# Fitting a minibinder to the mixed surface of ComFB

How do you cover a greasy patch when charged side chains crowd its edges? Nonpolar groups benefit from leaving water, but a buried charge needs a partner to replace the water it loses. That is the problem at this largely helical site on ComFB, a late competence development protein from Thiomicrospira.

Target sequence: MAFDAIQNYYEKLVFDEIVQHYWTHELSEDELEDIACIALNTMSPRYIRHHVDLCFFMSQEERNRMVDEVKIAVAFAYKKVFS

Starting minibinder, 94 residues: SALLRAYYRYQRRQFKRNTVDAARRFASRGLADRVRVRLSILENENGIVAFEAEVQIGDRIIDLDSINPSEESKYRPIKPGEELTVDEALAVLQ

Here is the predicted structure of the unmutated complex.
Amino acid sequence: MAFDAIQNYYEKLVFDEIVQHYWTHELSEDELEDIACIALNTMSPRYIRHHVDLCFFMSQEERNRMVDEVKIAVAFAYKKVFS
Amino acid sequence: SALLRAYYRYQRRQFKRNTVDAARRFASRGLADRVRVRLSILENENGIVAFEAEVQIGDRIIDLDSINPSEESKYRPIKPGEELTVDEALAVLQ
Repeated sequence: MAFDAIQNYYEKLVFDEIVQHYWTHELSEDELEDIACIALNTMSPRYIRHHVDLCFFMSQEERNRMVDEVKIAVAFAYKKVFS
Repeated sequence: SALLRAYYRYQRRQFKRNTVDAARRFASRGLADRVRVRLSILENENGIVAFEAEVQIGDRIIDLDSINPSEESKYRPIKPGEELTVDEALAVLQ
């Protein structure tokens, strides 16, 4: 289907962030999914078709800004799920 | 852990999808014979494993950003990168 090739790059960044900084918290899959959904809904999506094009054109500064935004969004989402 | 198992499953899926897409994108331009993939297996300070893939076309190298940019310095190779054809790279992770 045409939409199989469309992905939101923030999904990758959110999953990476949850694993890299919350792996010791023993999150269930349900908690992971809740945190991810809340985090993704706080950001404007970055839809892409071709990952290799993103990697080729995106500057390091833009990459860093996206990751910083994700860190904030995931921290917020974590507090929402566990408050 | 369940989180890490889900993450490793996700990483393999993303690697395969992104590598296939890159290969097809260059193959449609008649460049398939020039495409190589350098696949590295890395581990961060907490023992979390990641796959890093670079696509080479001619003298151009494109990192497929398997590791978040802010975390790259925390990863060290545990299997040094090997230059592979696209088909070889896909076979490694099956």

The binder's first helix spans the site. At one end, L3, Y7 and Y10 cover a patch formed by target F15, V19, W23 and L32, beside the charges of target K12 and D16. At the other, the stretch from N18 to F26 meets target H50 to D53. Strands, loops and a second helix supply further contacts.

Each mutant is built on the best design so far, the template, and compared with it. Residues belong to the binder unless marked as the target's. Nothing here has been measured: all structures and effects on binding are a model's predictions.

## Mutant 1: L3E and R25Y

In the first helix, L3 rests against target V19, W23 and L32, while R25 hydrogen-bonds to target H50 and forms a salt bridge with target D53. The calculation strongly disfavors the pair, and finds no reliable binding arrangement. Putting a charge in a greasy patch could be responsible, as could removing the salt bridge.

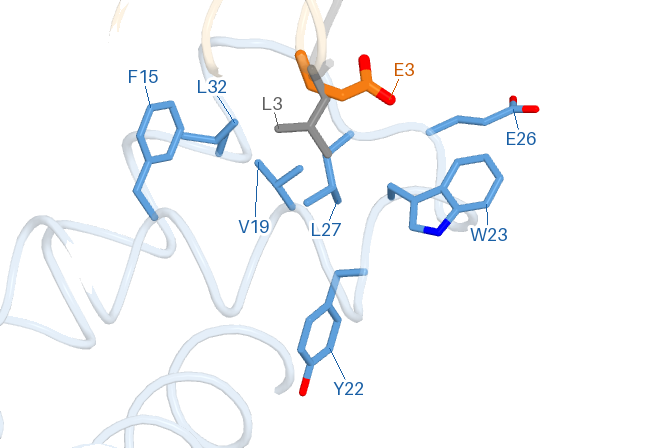
L3E near target V19, W23 and L32, with the old side chain gray, the new one orange and target residues blue. The close-ups each come from a single predicted structure, whose polar contacts are dashed; the description keeps to bonds found in a majority of the models.

## Mutant 2: E54Q and V55A

These neighbors on the second strand have no steady contact with the target. The swaps are predicted to be harmless but no improvement, so the template stays. Packing shifts elsewhere, with L4 gaining target W23 and I62 losing target V52. Both new residues remain off the interface, which probably explains the tolerance.

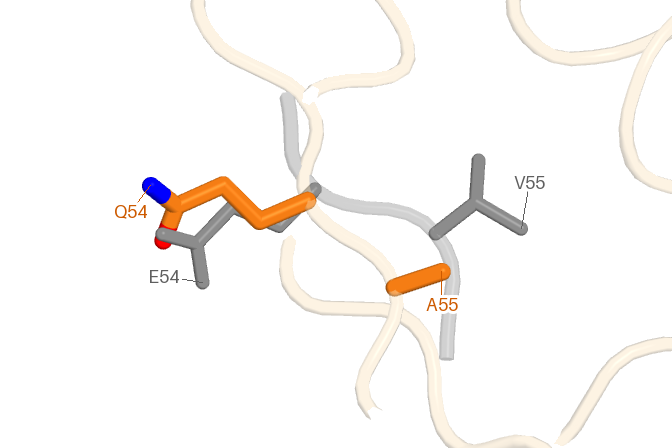
E54Q and V55A, with no target residue close enough to draw.

## Mutant 3: L4I and D63E

L4, in the first helix, grazes target V19, and D63, on the third strand, grazes target C55. The mutant scores far below the template and cannot be placed with confidence. Such light contacts do not explain the drop, though isoleucine's branching near the backbone may suit the helix less well.

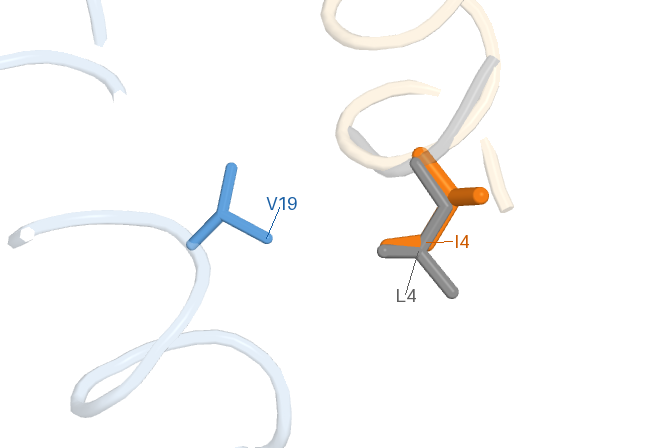
L4I beside target V19.

## Mutant 4: N18D and I62L

N18, in the first helix, lies against target H51, and I62, on the third strand, against target V52, C55 and F56. The modelled interaction gets much weaker. Both replacements keep those partners, but A22 leaves target V52 and L64 loses its backbone hydrogen bond to target H51. A new charge or a new shape may unsettle the surrounding fit.

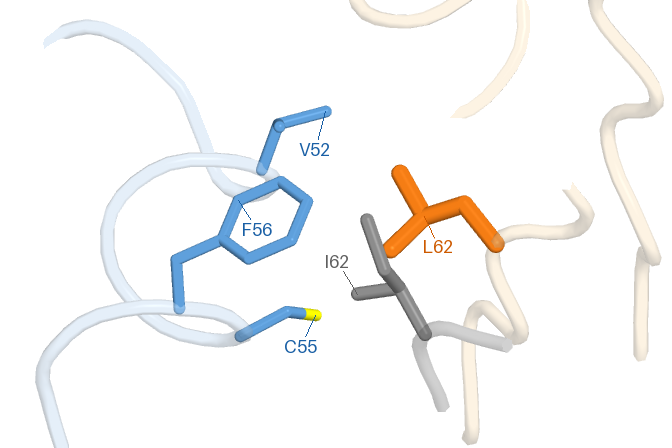
I62L with target V52, C55 and F56.

## Mutant 5: N18T and L64F

N18 touches target H51, as does the backbone of loop residue L64, which also leans on target V52. The combination is predicted to be very harmful, and no dependable complex emerges. Phenylalanine may be too bulky here, or threonine may be a poor substitute within the helix.

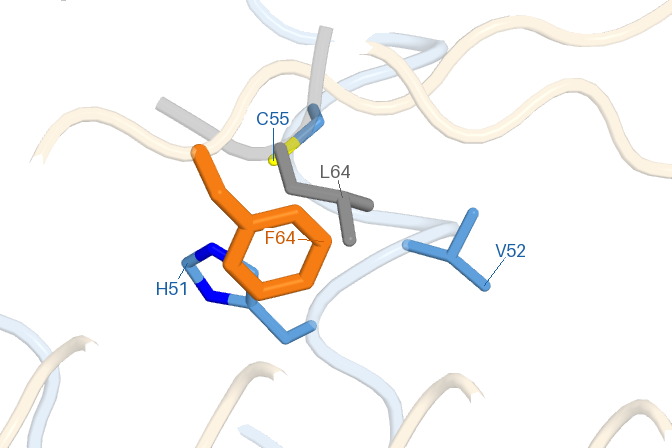
L64F laid onto the earlier design's pose, near target H51, V52 and C55.

## Mutant 6: Q14N and A50D

Q14, in the first helix, hydrogen-bonds to target Q7, while A50, on the second strand, has no regular partner. The calculation favors this mutant, and it becomes the template. Neither new residue makes a steady contact, but loop residue S66 gains hydrogen bonding to target R63. The benefit may be indirect, and cannot be assigned to either swap.

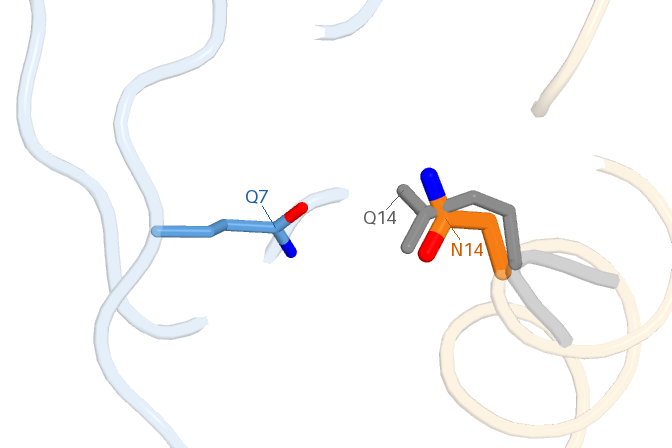
Q14N beside target Q7.

## Mutant 7: Y10P and N18Q

Y10 lies over target K12 and F15 and hydrogen-bonds to that lysine's backbone, while N18 meets target H51. The swaps are predicted to diminish binding sharply, leaving no trustworthy pose. Proline is a natural suspect, since it removes the aromatic ring and disrupts helices, but N18Q may contribute.

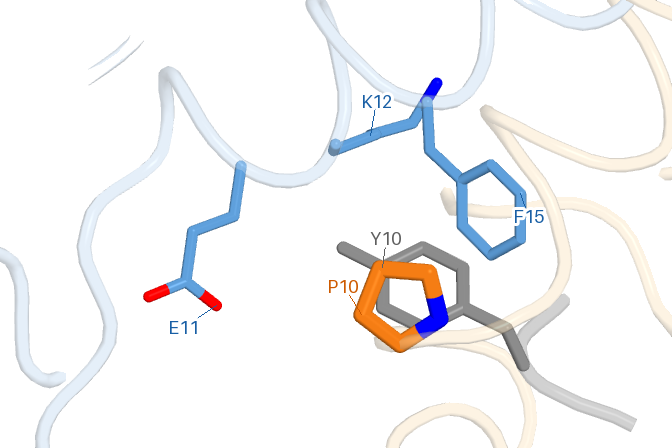
Y10P overlaid on the earlier design's pose, with target E11, K12 and F15.

## Mutant 8: D21N and Y75L

D21, in the first helix, hydrogen-bonds to target H50, and loop residue Y75 to target Q20. This mutant scores below the template. N21 only brushes target D4 and A5, and L75 finds no steady partner. Losing those bonds plausibly outweighs a new salt bridge between R9 and target E29.

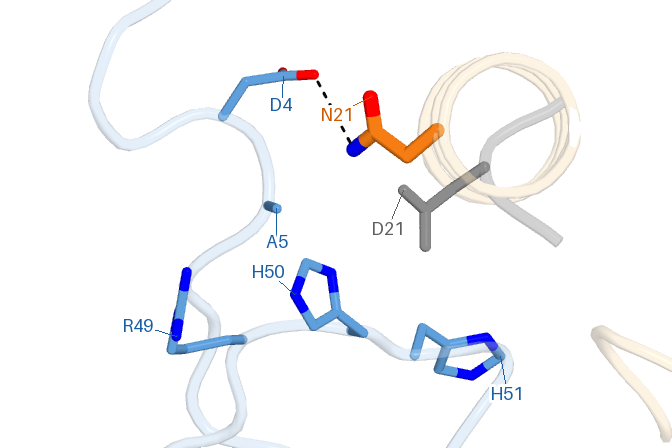
D21N among target D4, A5, R49, H50 and H51.

## Mutant 9: E71L and Y75W

E71, in the second helix, rests on target Q20, the residue to which Y75 hydrogen-bonds. The pair is disfavored by the calculation. L71 keeps the packing, but W75 makes no lasting contact and S66 loses a hydrogen bond to target R63. This polar edge may have little use for greasier side chains.

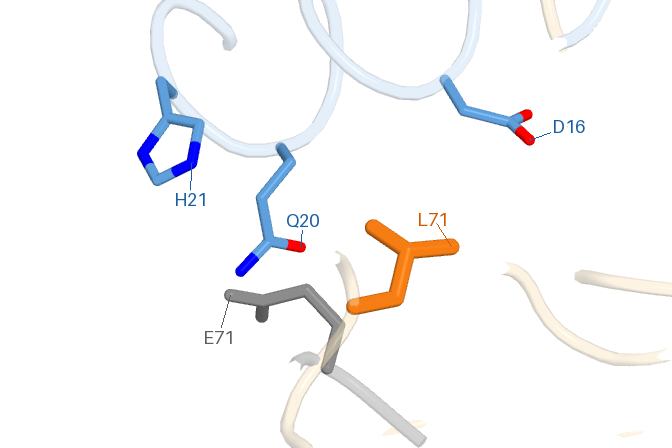
E71L near target D16, Q20 and H21.

## Mutant 10: D65N and S66D

In the loop after the third strand, D65 skims target K12 and H51, while S66 hydrogen-bonds to target K12 and R63. The mutant scores about level with the template and is not kept. D66 retains the backbone bond to target K12 but none to target R63. New packing, including F26 against target F56, may compensate.

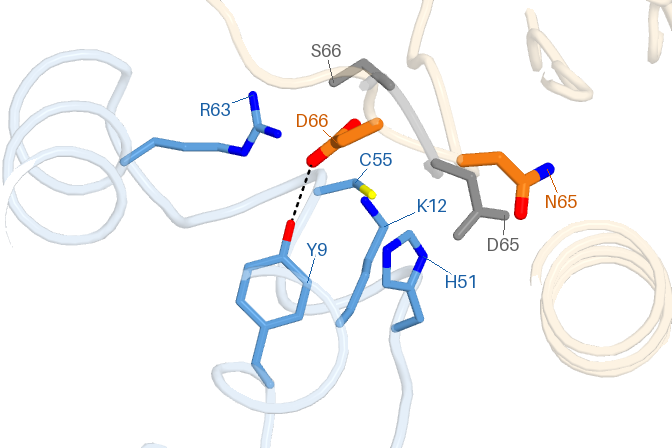
S66D and D65N with target K12, H51, C55 and R63.

## Mutant 11: N68D and E72R

Loop residue N68 lightly touches target Q20 and V67, and E72, in the second helix, has no steady contact. The modelled interaction becomes far weaker. D68 only grazes target V67, R72 finds no partner, and S66 lets go of target R63. One possibility is that nearby target D16 and E17 repel the new aspartate.

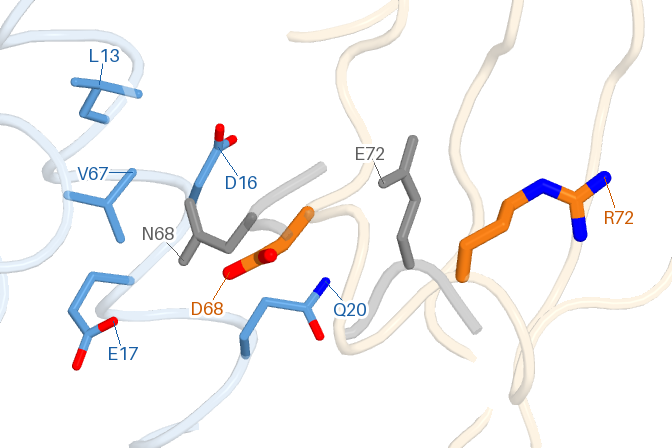
N68D and E72R with target D16, E17, Q20 and V67.

## Mutant 12: R25K and F26Y

R25 engages target H50 and D53, and its neighbor F26 sits on target V52. These swaps are heavily disfavored by the calculation, which cannot settle on a pose. Lysine keeps the charge but lacks arginine's broad hydrogen-bonding tip, while tyrosine adds a hydroxyl by a nonpolar contact. Either difference could matter.

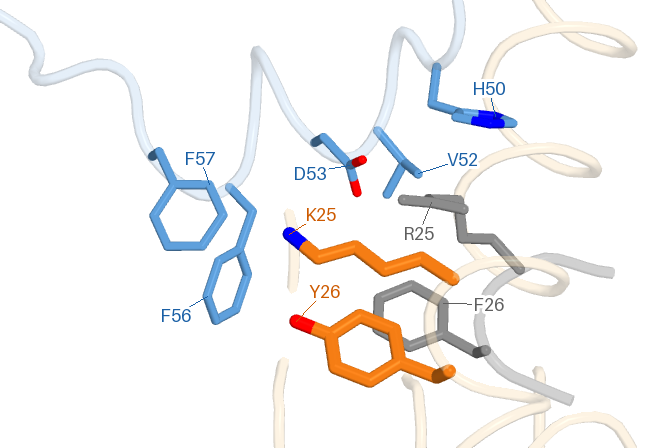
R25K and F26Y laid onto the earlier design's pose, near target H50, V52, D53 and F56.

## Mutant 13: N14H and Y75W

N14 has no steady partner, and Y75 hydrogen-bonds to target Q20. Predicted binding is essentially unchanged, and the template stays. H14 now contacts target K12, W75 lies against target Q20, and D50 forms a salt bridge with target K12. However, L3 slips off target V19 and W23, so gains and losses may cancel.

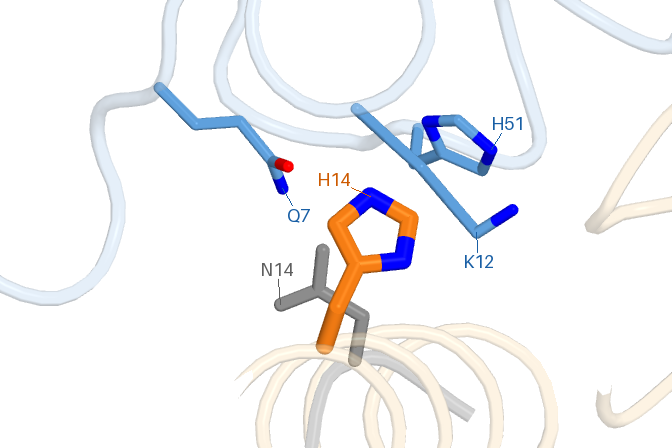
N14H near target Q7, K12 and H51.

## Mutant 14: Y7W and S70E

Y7 covers target F15, D16 and V19 and hydrogen-bonds to that aspartate. S70, in the second helix, makes no regular contact. The pair is predicted to be harmful. W7 keeps the packing without the hydrogen bond, and E70 only just reaches target K71. Tyrosine's hydroxyl may be worth more here than a larger ring.

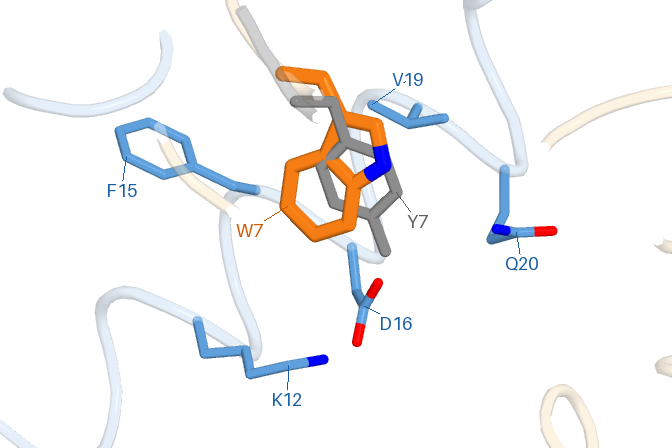
Y7W with target F15, D16 and V19.

## Mutant 15: Q11N and S28A

Both positions lie in the first helix, where Q11 brushes target D16 and S28 has no steady partner. The mutant scores above the template and replaces it. N11 hydrogen-bonds to target K12, and D50 forms a salt bridge with the same lysine, despite approaching the like charge of target D16. Better pairing of that lysine may explain the gain, though alanine could also steady the helix.

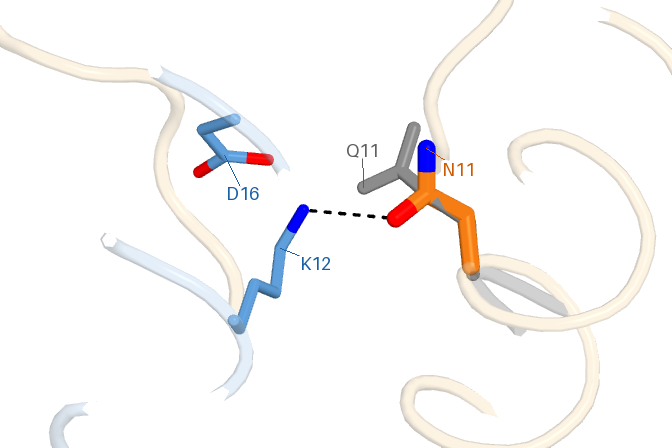
Q11N beside target K12 and D16.

## Mutant 16: E54Q and N68D

E54 is off the interface, while N68 skims target E17, Q20, V67 and K71. The swaps are predicted to diminish binding greatly. Neither new residue holds a contact, and N11 and D50 lose their bonds to target K12. Since E54Q is tolerated in mutant 2, albeit on another template, suspicion falls on N68D.

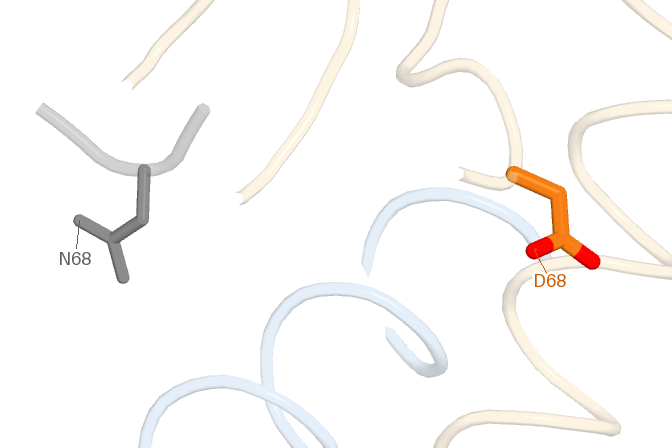
N68D with the old binder laid onto the new pose and no target residue near enough to draw.

## Mutant 17: A6F and I67S

A6, in the first helix, just reaches target F15, and loop residue I67 grazes target Q20 and R63. The modelled interaction gets weaker. F6 settles against target F15 and L32, but S67 has no steady contact, L4 leaves target W23, and D50 loses its salt bridge. Either the added bulk or the altered loop may shift the binder.

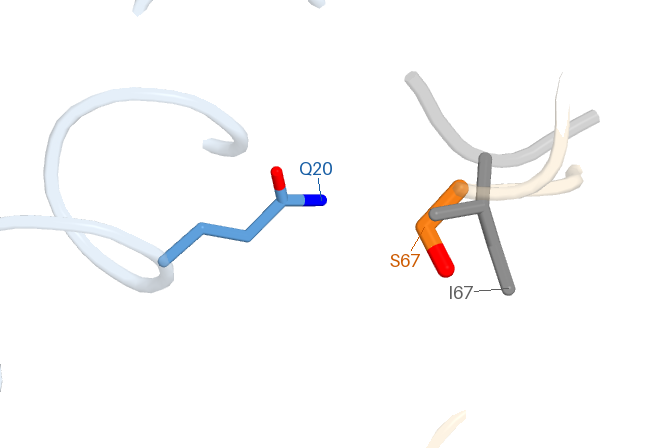
I67S near target Q20.

## Mutant 18: D63R and N68D

D63 makes glancing contact with target C55, as N68 does with target E17, Q20, V67 and K71. The mutant scores far below the template. R63 merely brushes target H51, D68 has no steady partner, and the bonds from N11 and D50 to target K12 disappear. The resemblance to mutant 16 suggests that their shared aspartate is involved.

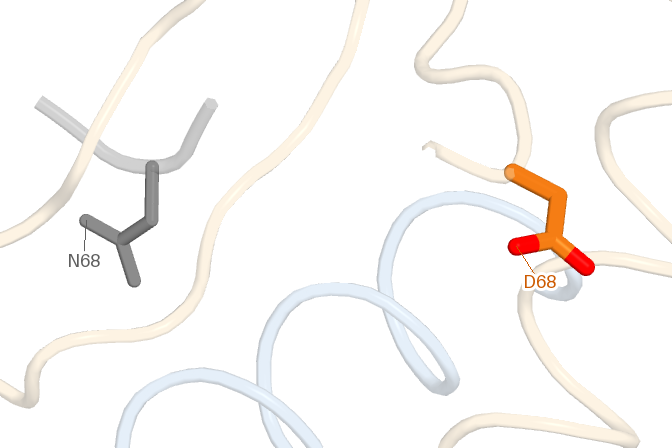
N68D, showing the old binder superimposed on the new pose, with no target residue in drawing range.

## Mutant 19: E52D and N68D

E52, on the second strand, has no steady contact, while N68 sits loosely by target E17, Q20, V67 and K71. The calculation strongly disfavors the pair and yields no reliable pose. N68D accompanies a large drop with every partner tried, which fits repulsion by the target's acidic residues, although it is never tested alone.

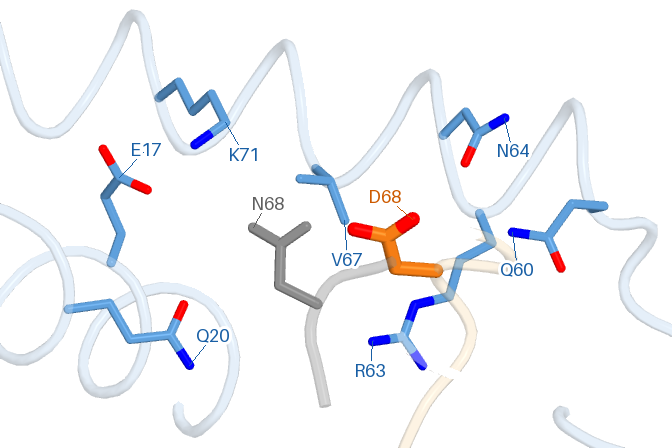
N68D laid onto the earlier design's pose, near target E17, Q20, R63, V67 and K71.

## The resulting design: Q11N, Q14N, S28A and A50D

The best design overall is mutant 15, which adds Q11N and S28A to the Q14N and A50D of mutant 6. It scores above the starting design, and its interface is predicted with confidence.

Final sequence: SALLRAYYRYNRRNFKRNTVDAARRFAARGLADRVRVRLSILENENGIVDFEAEVQIGDRIIDLDSINPSEESKYRPIKPGEELTVDEALAVLQ

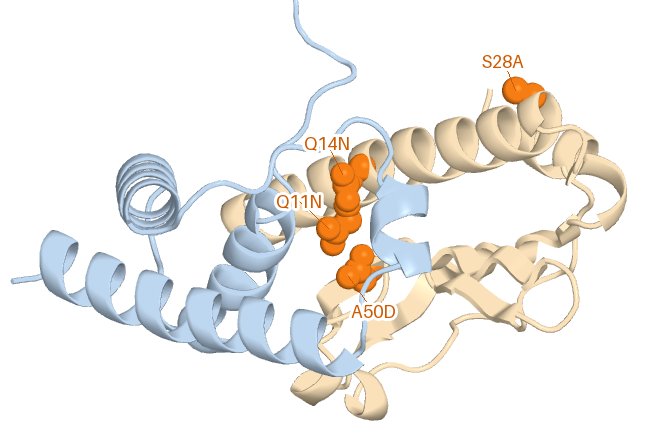
The whole final complex, with the target pale blue, the binder pale orange and side chains that differ from the start as orange spheres.

## What ComFB wants from a binder

The predictions favor nonpolar cover for the greasy patches, with polar partners along their edges. Because the swaps come in pairs, preferences at single positions remain inferences.

L3, L4, Y7, Y10 and I48 cover target F15, V19, W23 and L32. Tyrosine seems well suited to positions 7 and 10, where it both packs and hydrogen-bonds. A22, F26, I62 and L64 cover the other patch, around target V52, C55 and F56, where even modest changes of shape appear risky.

Among the polar contacts, the favored designs keep R17 on target Q7, N18 on target H51, D21 on target H50, and R25 spanning target H50 and D53. The best also offers target K12 a short amide at position 11 and a carboxylate at position 50.

The predictions argue most consistently against aspartate at binder position 68 and against replacing N18. They also caution against a charge at position 3, proline in the first helix, and greasier side chains at the polar edge around position 71. Neither a conservative swap nor extra packing guarantees a better modelled interaction, so check what each change does to the rest of the interface.